# Fitting an antibody to the helix and strand of TusB

How does one antibody satisfy a surface that mixes oily side chains, charged groups and bare peptide backbone? Hydrophobic groups need a partner of matching shape, while polar groups need new hydrogen bonds to repay the water they give up. That is the problem posed by TusB, a subunit of a bacterial sulfurtransferase complex.

The target sequence is: MLHIVNKSPYERNSLESCLRLASKGSAVLLIEDGVYGATKGGSFEGKVLAAMADVKVYALAPDLSARGMADRVLDGVSVVDYGGFVDLVAEHTNCQSWL

The starting binder is an antibody Fv with heavy and light variable domains: VH: EVQLVESGGGLVQPGGSLRLSCAASGFTFSNYSMNWVRQAPGKGLEWVGEILVKLLRYTTHYAESVKGRFTISRDDSKNSLYLQMNSLKTEDTAVYYCARGPGVNLAGEEEDGGIQPWGQGTTVTVSS VL: DIVMTQTPLSLSVTPGQPASISCKSSQSLLSRTDTQRLNWVLQKPGQSPQRLIYEASKRASGVPDRFSGSGSGTDFTLKISRVEAEDVGVYYCMQKRKPSTFGQGTKLEIK

Backbone model:
Amino acid sequence: MLHIVNKSPYERNSLESCLRLASKGSAVLLIEDGVYGATKGGSFEGKVLAAMADVKVYALAPDLSARGMADRVLDGVSVVDYGGFVDLVAEHTNCQSWL
Amino acid sequence: EVQLVESGGGLVQPGGSLRLSCAASGFTFSNYSMNWVRQAPGKGLEWVGEILVKLLRYTTHYAESVKGRFTISRDDSKNSLYLQMNSLKTEDTAVYYCARGPGVNLAGEEEDGGIQPWGQGTTVTVSS
Amino acid sequence: DIVMTQTPLSLSVTPGQPASISCKSSQSLLSRTDTQRLNWVLQKPGQSPQRLIYEASKRASGVPDRFSGSGSGTDFTLKISRVEAEDVGVYYCMQKRKPSTFGQGTKLEIK
Repeated sequence: MLHIVNKSPYERNSLESCLRLASKGSAVLLIEDGVYGATKGGSFEGKVLAAMADVKVYALAPDLSARGMADRVLDGVSVVDYGGFVDLVAEHTNCQSWL
Repeated sequence: EVQLVESGGGLVQPGGSLRLSCAASGFTFSNYSMNWVRQAPGKGLEWVGEILVKLLRYTTHYAESVKGRFTISRDDSKNSLYLQMNSLKTEDTAVYYCARGPGVNLAGEEEDGGIQPWGQGTTVTVSS
Repeated sequence: DIVMTQTPLSLSVTPGQPASISCKSSQSLLSRTDTQRLNWVLQKPGQSPQRLIYEASKRASGVPDRFSGSGSGTDFTLKISRVEAEDVGVYYCMQKRKPSTFGQGTKLEIK
């Protein structure tokens, strides 16, 4: 399962709900304002780090750069370009967006 | 029942234009990437191009043989896929298929990977 | 474009015997998410193409278990353990790594 989250954890509970409900071995892709969940020093950092024991976390590079966060990404988060975004969507049999 | 039905094929002269349509039913069309594939008489399958979903900004990709001449578009409100073919050549003569690619947000739907289903095809003949 | 090369281009098989079709790509089909971006498609006489195998080895729903796919990187194989009359047609491998290309096809006939 690929989960796609586009809302900031500081605006919506989408990321927290996604991480709580995601099966072990699932992938989580953060896009748009969701990339705030992938950065160091936020109050959500601990929840994301704990979840990475069970899920793979990705963040979209253009969305990180647009928000000035490319150098503050959490260790263990995989940064992908649009090609990687397309690959993630195409290669998972199921995708769910948390818009 | 999942269905794809192509239309708009016909006879056209070299240098002409033609627009193909593909009508989708039985599934949430807006959740799926879509493909055009062609088959010249007595020949194998040739991928023509694809268009992705709105989440992926409707990105298109084309085979080199058609790039700059063909344009793929979609109208999710009409469950329709289109192929605009310009500057047609005799080697564009083929049966044109639309085919459903990978999808997103497929809760409760059966989903195998790959490209399925395929339409029945529409024939384009480019001849003087 | 990634070139896909199938061998043989034609295959004549006695019913009940196995068949094997090779597909080689000019570049690795392994994606950045460790998925083999290789599909197998069958076009039966007078019909539209139909999916057989996706991700190199995953059998699509409704496909008999006598069909199997294997391989990785640049070398892939489709096997039919016991060929039946309904298996006649043209088999294509298809890559989905950049963006997509088909092999030339392998025509399967019954002896």

Residues are numbered sequentially along each chain, without a standard antibody scheme. Every structure and binding outcome here is computed rather than measured. Each variant is built on the current lead and compared with it, beginning with the starting design.

## The antibody loops

The starting design has no reliable modelled position on TusB, so we cannot say what its residues touch. Should changing heavy glycine 103 to glutamine, in CDR-H3, keep, gain or lose binding? It is likely to lose binding, and we leave it behind. The variant has no settled position either, so contacts offer no explanation.

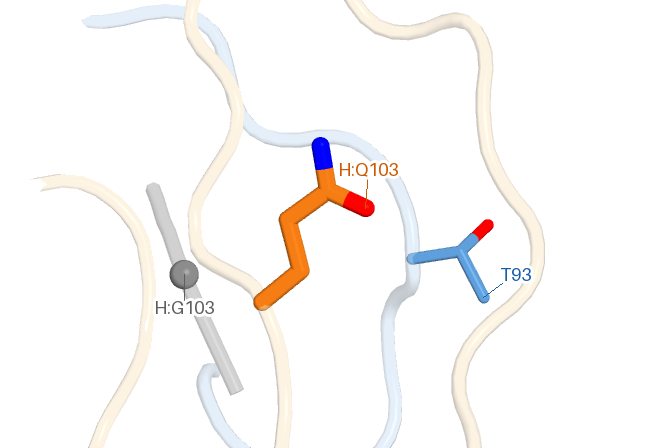
Heavy glycine 103 to glutamine near target Thr93, with the old residue in gray, the new in orange and the target in blue. Here and below, any dashes link polar atoms that lie close in one sampled model; only those that persist from model to model count as bonds in the text.

Does the antibody stick better with heavy leucine 52 to glycine, in CDR-H2, and light threonine 33 to lysine, in CDR-L1? No, predicted binding is worse. The placement remains uncertain, and neither substitution can be singled out.

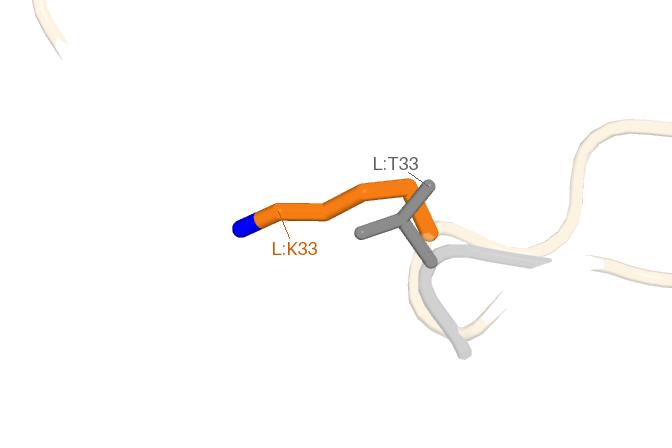
Light threonine 33 to lysine, with the old binder laid onto the new pose and no target residue close enough to draw.

How does binding shift, if at all, with heavy leucine 56 to threonine, in CDR-H2? The prediction hardly shifts, and the starting design remains the current lead. Without a defined interface, this says little about what the position prefers.

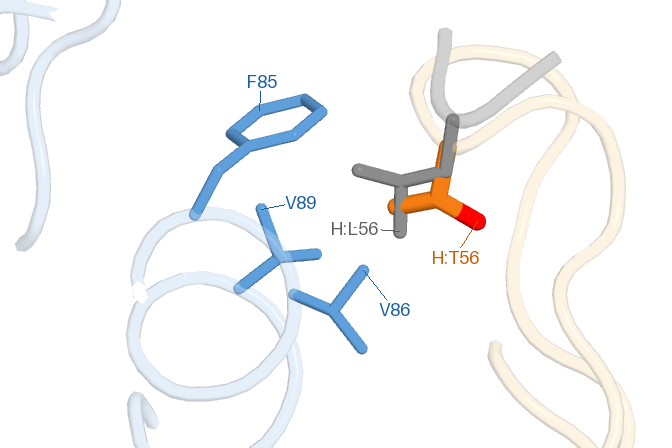
Heavy leucine 56 to threonine beside target Phe85, Val86 and Val89.

How do heavy proline 102 to asparagine and heavy asparagine 105 to arginine, both in CDR-H3, change affinity? They are predicted to raise it greatly, and this variant becomes the current lead.

We now have a well-defined complex. Heavy Asn102 rests against target Thr93, and the backbone of heavy Arg105 hydrogen-bonds to the backbone of target Cys95 and Ser97, as neighbouring strands do in a sheet. Proline restricts backbone shape, so removing it may let the loop line up, although the credit belongs to the pair.

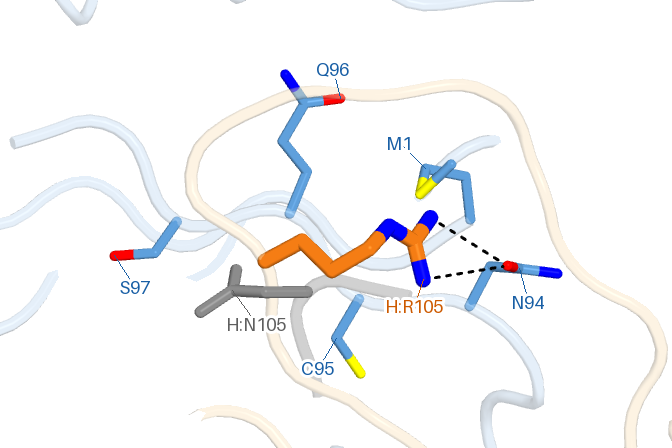
Heavy asparagine 105 to arginine among target Met1, Asn94, Cys95, Gln96 and Ser97.

## CDR-H2 and the target helix

In the current lead, heavy Leu55 touches target Ile4 and Phe85. Heavy Leu56 lies on target Phe85, Val86 and Val89, with its backbone bonded to target Tyr82. Heavy Arg57 leans on that tyrosine, and heavy Gly103 grazes target Cys95.

Suppose we change heavy leucine 55 to tyrosine, leucine 56 to tryptophan, arginine 57 to glutamate and glycine 103 to tryptophan. Is binding kept, gained or lost? Much of it is likely to be lost, and the complex is no longer well defined. The added rings may crowd the interface, but the charge reversal could also matter.

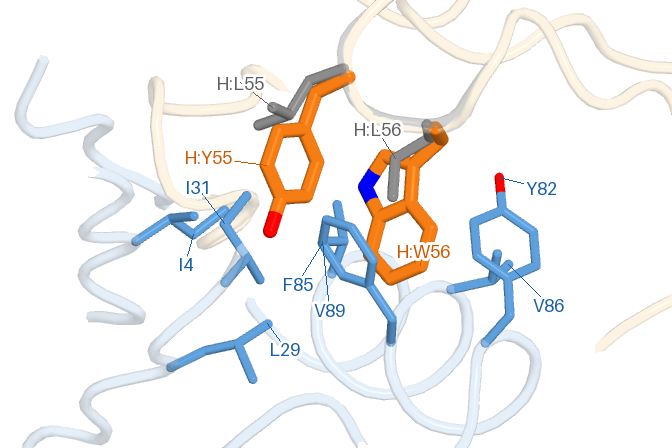
Heavy leucine 56 to tryptophan and leucine 55 to tyrosine, laid onto the earlier pose near target Ile4, Tyr82, Phe85 and Val89.

Heavy Asp112 brushes target Thr93, and light Tyr54, a framework residue, presses against it. Does binding improve with heavy leucine 55 to isoleucine, leucine 56 to aspartate and aspartate 112 to tyrosine, plus light tyrosine 54 to asparagine? No, it is predicted to be far worse, with no dependable placement. Burying aspartate against a hydrophobic helix is one plausible cost among these changes.

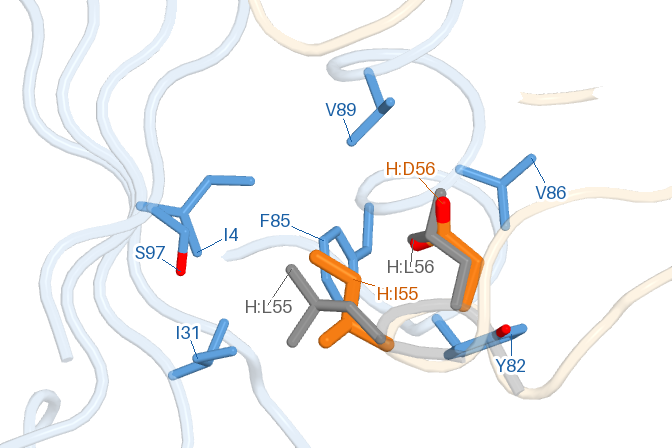
Heavy leucine 55 to isoleucine and leucine 56 to aspartate, laid onto the earlier pose near target Ile4, Phe85, Val86 and Val89.

Which way does binding move with heavy arginine 57 to tryptophan and heavy asparagine 102 to leucine, replacing residues that touch target Tyr82 and Thr93 respectively? Predicted binding moves sharply downward, and the antibody's position becomes uncertain. Both substitutions trade polar groups for hydrophobic ones, but we cannot separate their effects.

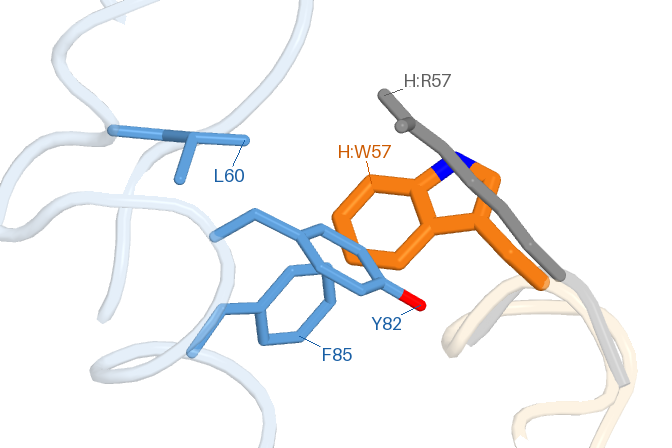
Heavy arginine 57 to tryptophan, laid onto the earlier pose near target Leu60, Tyr82 and Phe85.

## Where the helix turns into the strand

Heavy Leu106 touches target Ser97 and Leu99, and the backbone of heavy Glu111 bonds to target Asn94. Light Thr35 just reaches target Glu91, while light Arg37 lies against that glutamate and bonds to the backbone of target Ala90 and Glu91. What happens to affinity with heavy leucine 106 to phenylalanine, heavy glutamate 111 to serine, light threonine 35 to isoleucine and light arginine 37 to leucine? It is expected to rise, and all these substitutions pass into the current lead.

Heavy Phe106 meets target Leu99, and heavy Ser111 bonds to target Asn94. Light Ile35 and Leu37 rest on target His92 and Glu91 respectively. Nearby, heavy Asn102 gains hydrogen bonds to the backbone of target Ala90 and His92, and heavy Gly103 pairs with the backbone of target Thr93, though heavy Glu110 leaves target Met1 and Asn94. Together, the substitutions may seat CDR-H3 more snugly.

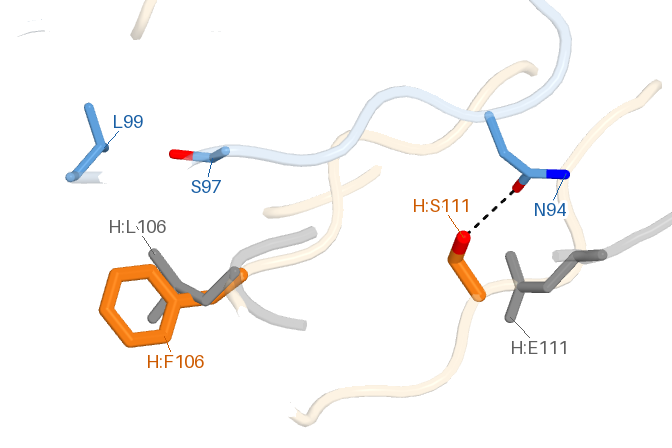
Heavy leucine 106 to phenylalanine and glutamate 111 to serine beside target Asn94, Ser97 and Leu99.

Besides making those bonds, heavy Asn102 nestles against target His92 and Thr93. Will heavy asparagine 102 to arginine keep, gain or lose binding? A large loss is predicted, and no clear complex remains. Asparagine's short amide apparently reaches the target backbone in a space that suits long, charged arginine poorly.

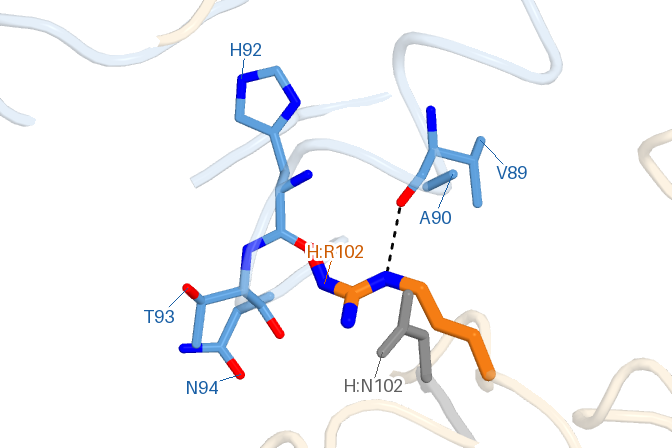
Heavy asparagine 102 to arginine near target Ala90, His92 and Thr93.

Heavy Gly103 pairs with the backbone of target Thr93 and Cys95, heavy Gly108 has no lasting contact, heavy Asp112 skims target Asn94, and light Ser31 touches target Glu91. Does the antibody hold better with heavy glycine 103 to tyrosine, glycine 108 to glutamine and aspartate 112 to glutamine, plus light serine 31 to histidine? No, computed binding is far worse, and the placement is unreliable. A ring at heavy position 103 may disrupt backbone pairing, though this variant does not isolate it.

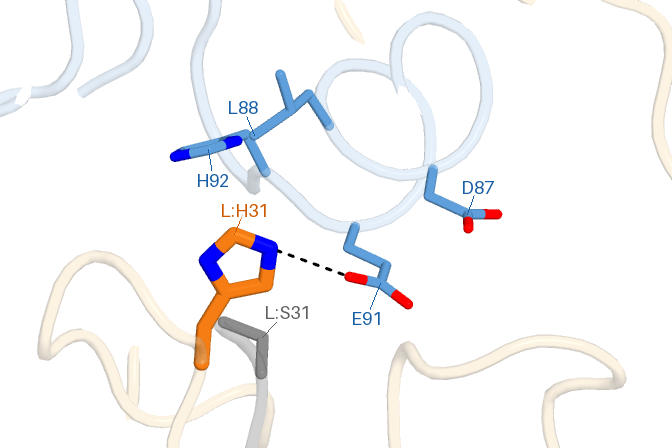
Light serine 31 to histidine near target Asp87, Leu88, Glu91 and His92.

Heavy Leu56 still sits on the helix, while heavy Arg105 pairs with the strand and both touches and bonds to target Gln96. How does binding shift with heavy leucine 56 to tryptophan and heavy arginine 105 to tyrosine? The prediction shifts far downward, leaving no trustworthy arrangement. Tryptophan may be too bulky here, but the tyrosine could share the blame.

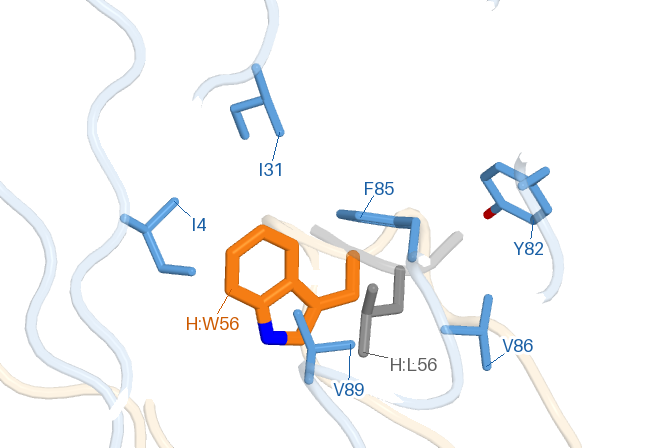
Heavy leucine 56 to tryptophan near target Ile4, Tyr82, Phe85, Val86 and Val89.

Light Glu55, in CDR-L2, hydrogen-bonds to target Thr93. How does light glutamate 55 to threonine change affinity? It is predicted to lower it greatly. Threonine scarcely reaches target Thr93, heavy Gly103 loses its bond to that residue, and heavy Arg105 lets go of target Gln96. Glutamate's reach may therefore help to position CDR-H3 as well.

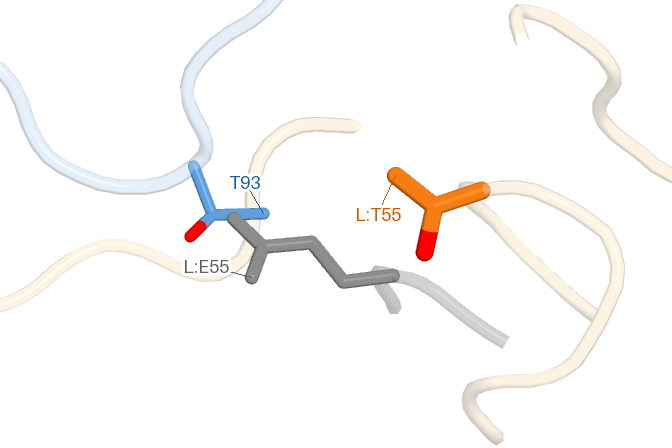
Light glutamate 55 to threonine beside target Thr93.

## The helix face and the strand edge

Recall heavy Leu56 on the helix and heavy Asn102 bonded at its end. Do heavy leucine 56 to tyrosine and heavy asparagine 102 to threonine keep, gain or lose binding? They are likely to lose a great deal, and the complex becomes ill defined. Added bulk, the missing amide or both could be responsible.

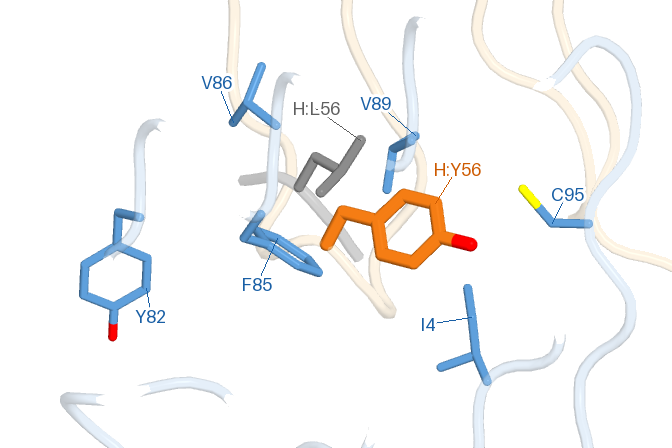
Heavy leucine 56 to tyrosine in the paired variant, near target Tyr82, Phe85, Val86 and Val89.

Does heavy leucine 56 to tyrosine alone, at the same helix contact, make the antibody stick better? No, predicted binding is far worse, so this substitution is costly even with heavy Asn102 intact.

Here we can inspect the complex. The tyrosine keeps the backbone bond to target Tyr82 and touches target Ile4, Phe85 and Val89, while heavy Thr59 takes over target Val86. However, heavy Leu55 loses target Phe85, and heavy Val104 loses target Cys95. The ring seems to fit at its neighbours' expense.

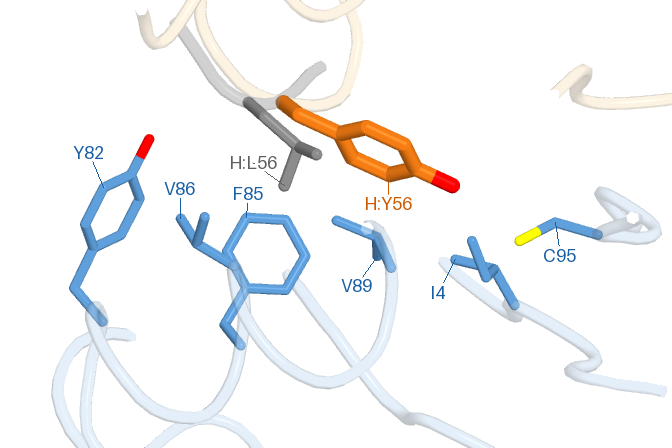
Heavy leucine 56 to tyrosine alone, near target Ile4, Tyr82, Phe85, Val89 and Cys95.

Along the strand, heavy Arg105 engages target Cys95 through Ser97, heavy Phe106 touches target Leu99, and heavy Ser111 bonds to target Asn94. Light Ser100 has no steady partner. How does binding shift with heavy arginine 105 to lysine, phenylalanine 106 to valine and serine 111 to aspartate, plus light serine 100 to histidine? It is predicted to stay about level, so we keep the current lead.

Heavy Lys105 preserves the backbone pairing, heavy Val106 and Asp111 make only glancing contact, and light His100 makes no lasting one. Heavy Ala107 gains contact with target Gln96 and Trp98, perhaps offsetting hydrogen bonds lost at target Thr93 and Asn94.

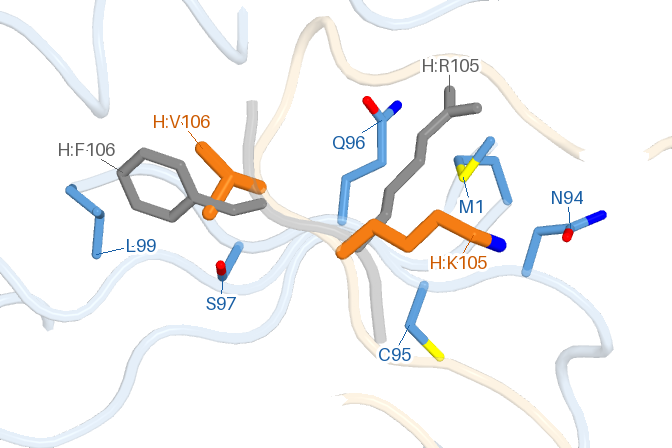
Heavy arginine 105 to lysine and phenylalanine 106 to valine near target Cys95, Gln96, Ser97 and Leu99.

What does light glutamate 55 to serine, replacing that hydrogen-bond partner of target Thr93, do to affinity? It is expected to lower it. Serine only brushes the threonine, heavy Asn102 loses contact with it, and heavy Gly103 loses its backbone pairing. New contacts at target Val86 and Asn94 apparently fail to compensate. Both serine and threonine seem too short to replace glutamate, and both lack its charge.

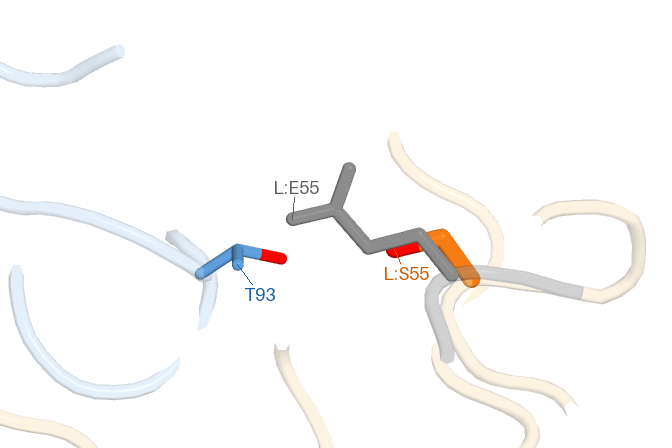
Light glutamate 55 to serine beside target Thr93.

## The tip of CDR-H2

Heavy Leu56 covers target Phe85, Val86 and Val89 and bonds through its backbone to target Tyr82. Should heavy leucine 56 to valine keep, gain or lose binding? A large gain is predicted, and this variant becomes the current lead.

Valine covers the same hydrophobic residues without the backbone bond. Meanwhile, heavy Leu52 reaches target Ala90, heavy Thr59 meets target Val86, and heavy Arg57 gains a hydrogen bond to target Tyr82. A smaller hydrophobic side chain may let the whole loop settle closer. Similarly sized threonine makes little predicted difference in the starting design, but it is polar and has no defined interface there to refine.

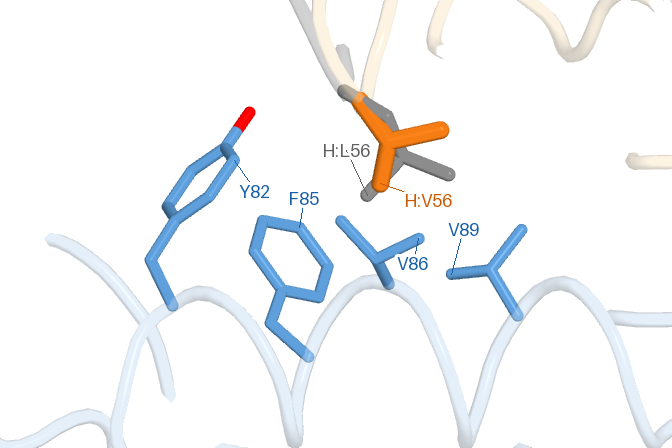
Heavy leucine 56 to valine beside target Tyr82, Phe85, Val86 and Val89.

Heavy Arg57 now both leans on target Tyr82 and bonds to it. Does heavy arginine 57 to lysine make the antibody stick better? No, predicted binding is worse, and arginine stays. Lysine keeps the charge and the packing but loses the hydrogen bond, which suggests that the reach and shape of arginine's guanidinium group matter.

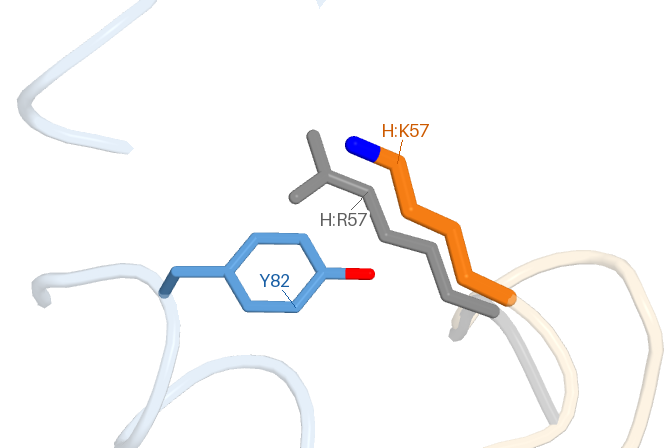
Heavy arginine 57 to lysine beside target Tyr82.

## The whole interface

The best design overall carries heavy Val56, Asn102, Arg105, Phe106 and Ser111 with light Ile35 and Leu37. It is predicted to bind far better than the starting design, through a confidently modelled interface.

Its sequence is: VH: EVQLVESGGGLVQPGGSLRLSCAASGFTFSNYSMNWVRQAPGKGLEWVGEILVKLVRYTTHYAESVKGRFTISRDDSKNSLYLQMNSLKTEDTAVYYCARGNGVRFAGEESDGGIQPWGQGTTVTVSS VL: DIVMTQTPLSLSVTPGQPASISCKSSQSLLSRTDIQLLNWVLQKPGQSPQRLIYEASKRASGVPDRFSGSGSGTDFTLKISRVEAEDVGVYYCMQKRKPSTFGQGTKLEIK

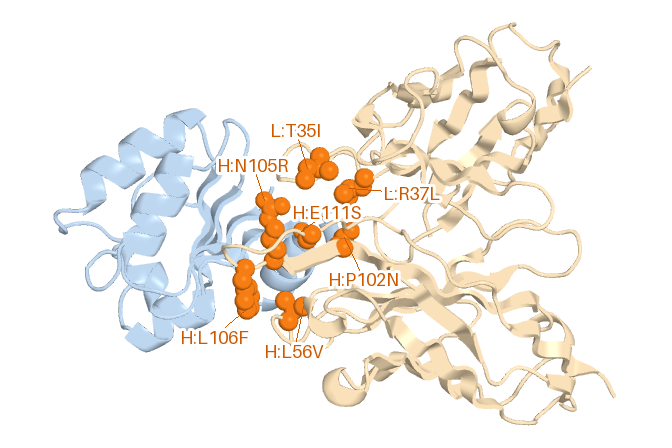
The final complex, with TusB in pale blue, the antibody in pale orange and side chains that differ from the start as orange spheres.

So what does TusB want from a binder? On its helix, the predictions favor a compact hydrophobic side chain at heavy position 56, with arginine at heavy 57 to engage target Tyr82. Along its turn and strand, they favor backbone pairing with CDR-H3, supported by asparagine at heavy 102 and probably glycine at heavy 103. Either arginine or lysine can maintain that pairing at heavy 105.

From the light chain, they favor glutamate at position 55 to reach target Thr93. Light Arg32 and Asp34 also form modelled salt bridges with target Asp87 and Lys56 respectively, though no variant tests them.

The predictions argue against aromatic bulk at heavy 56, lysine at heavy 57, arginine at heavy 102 and short hydroxyl side chains at light 55. They generally favor side chains that fit their own patch while letting their neighbours stay in contact.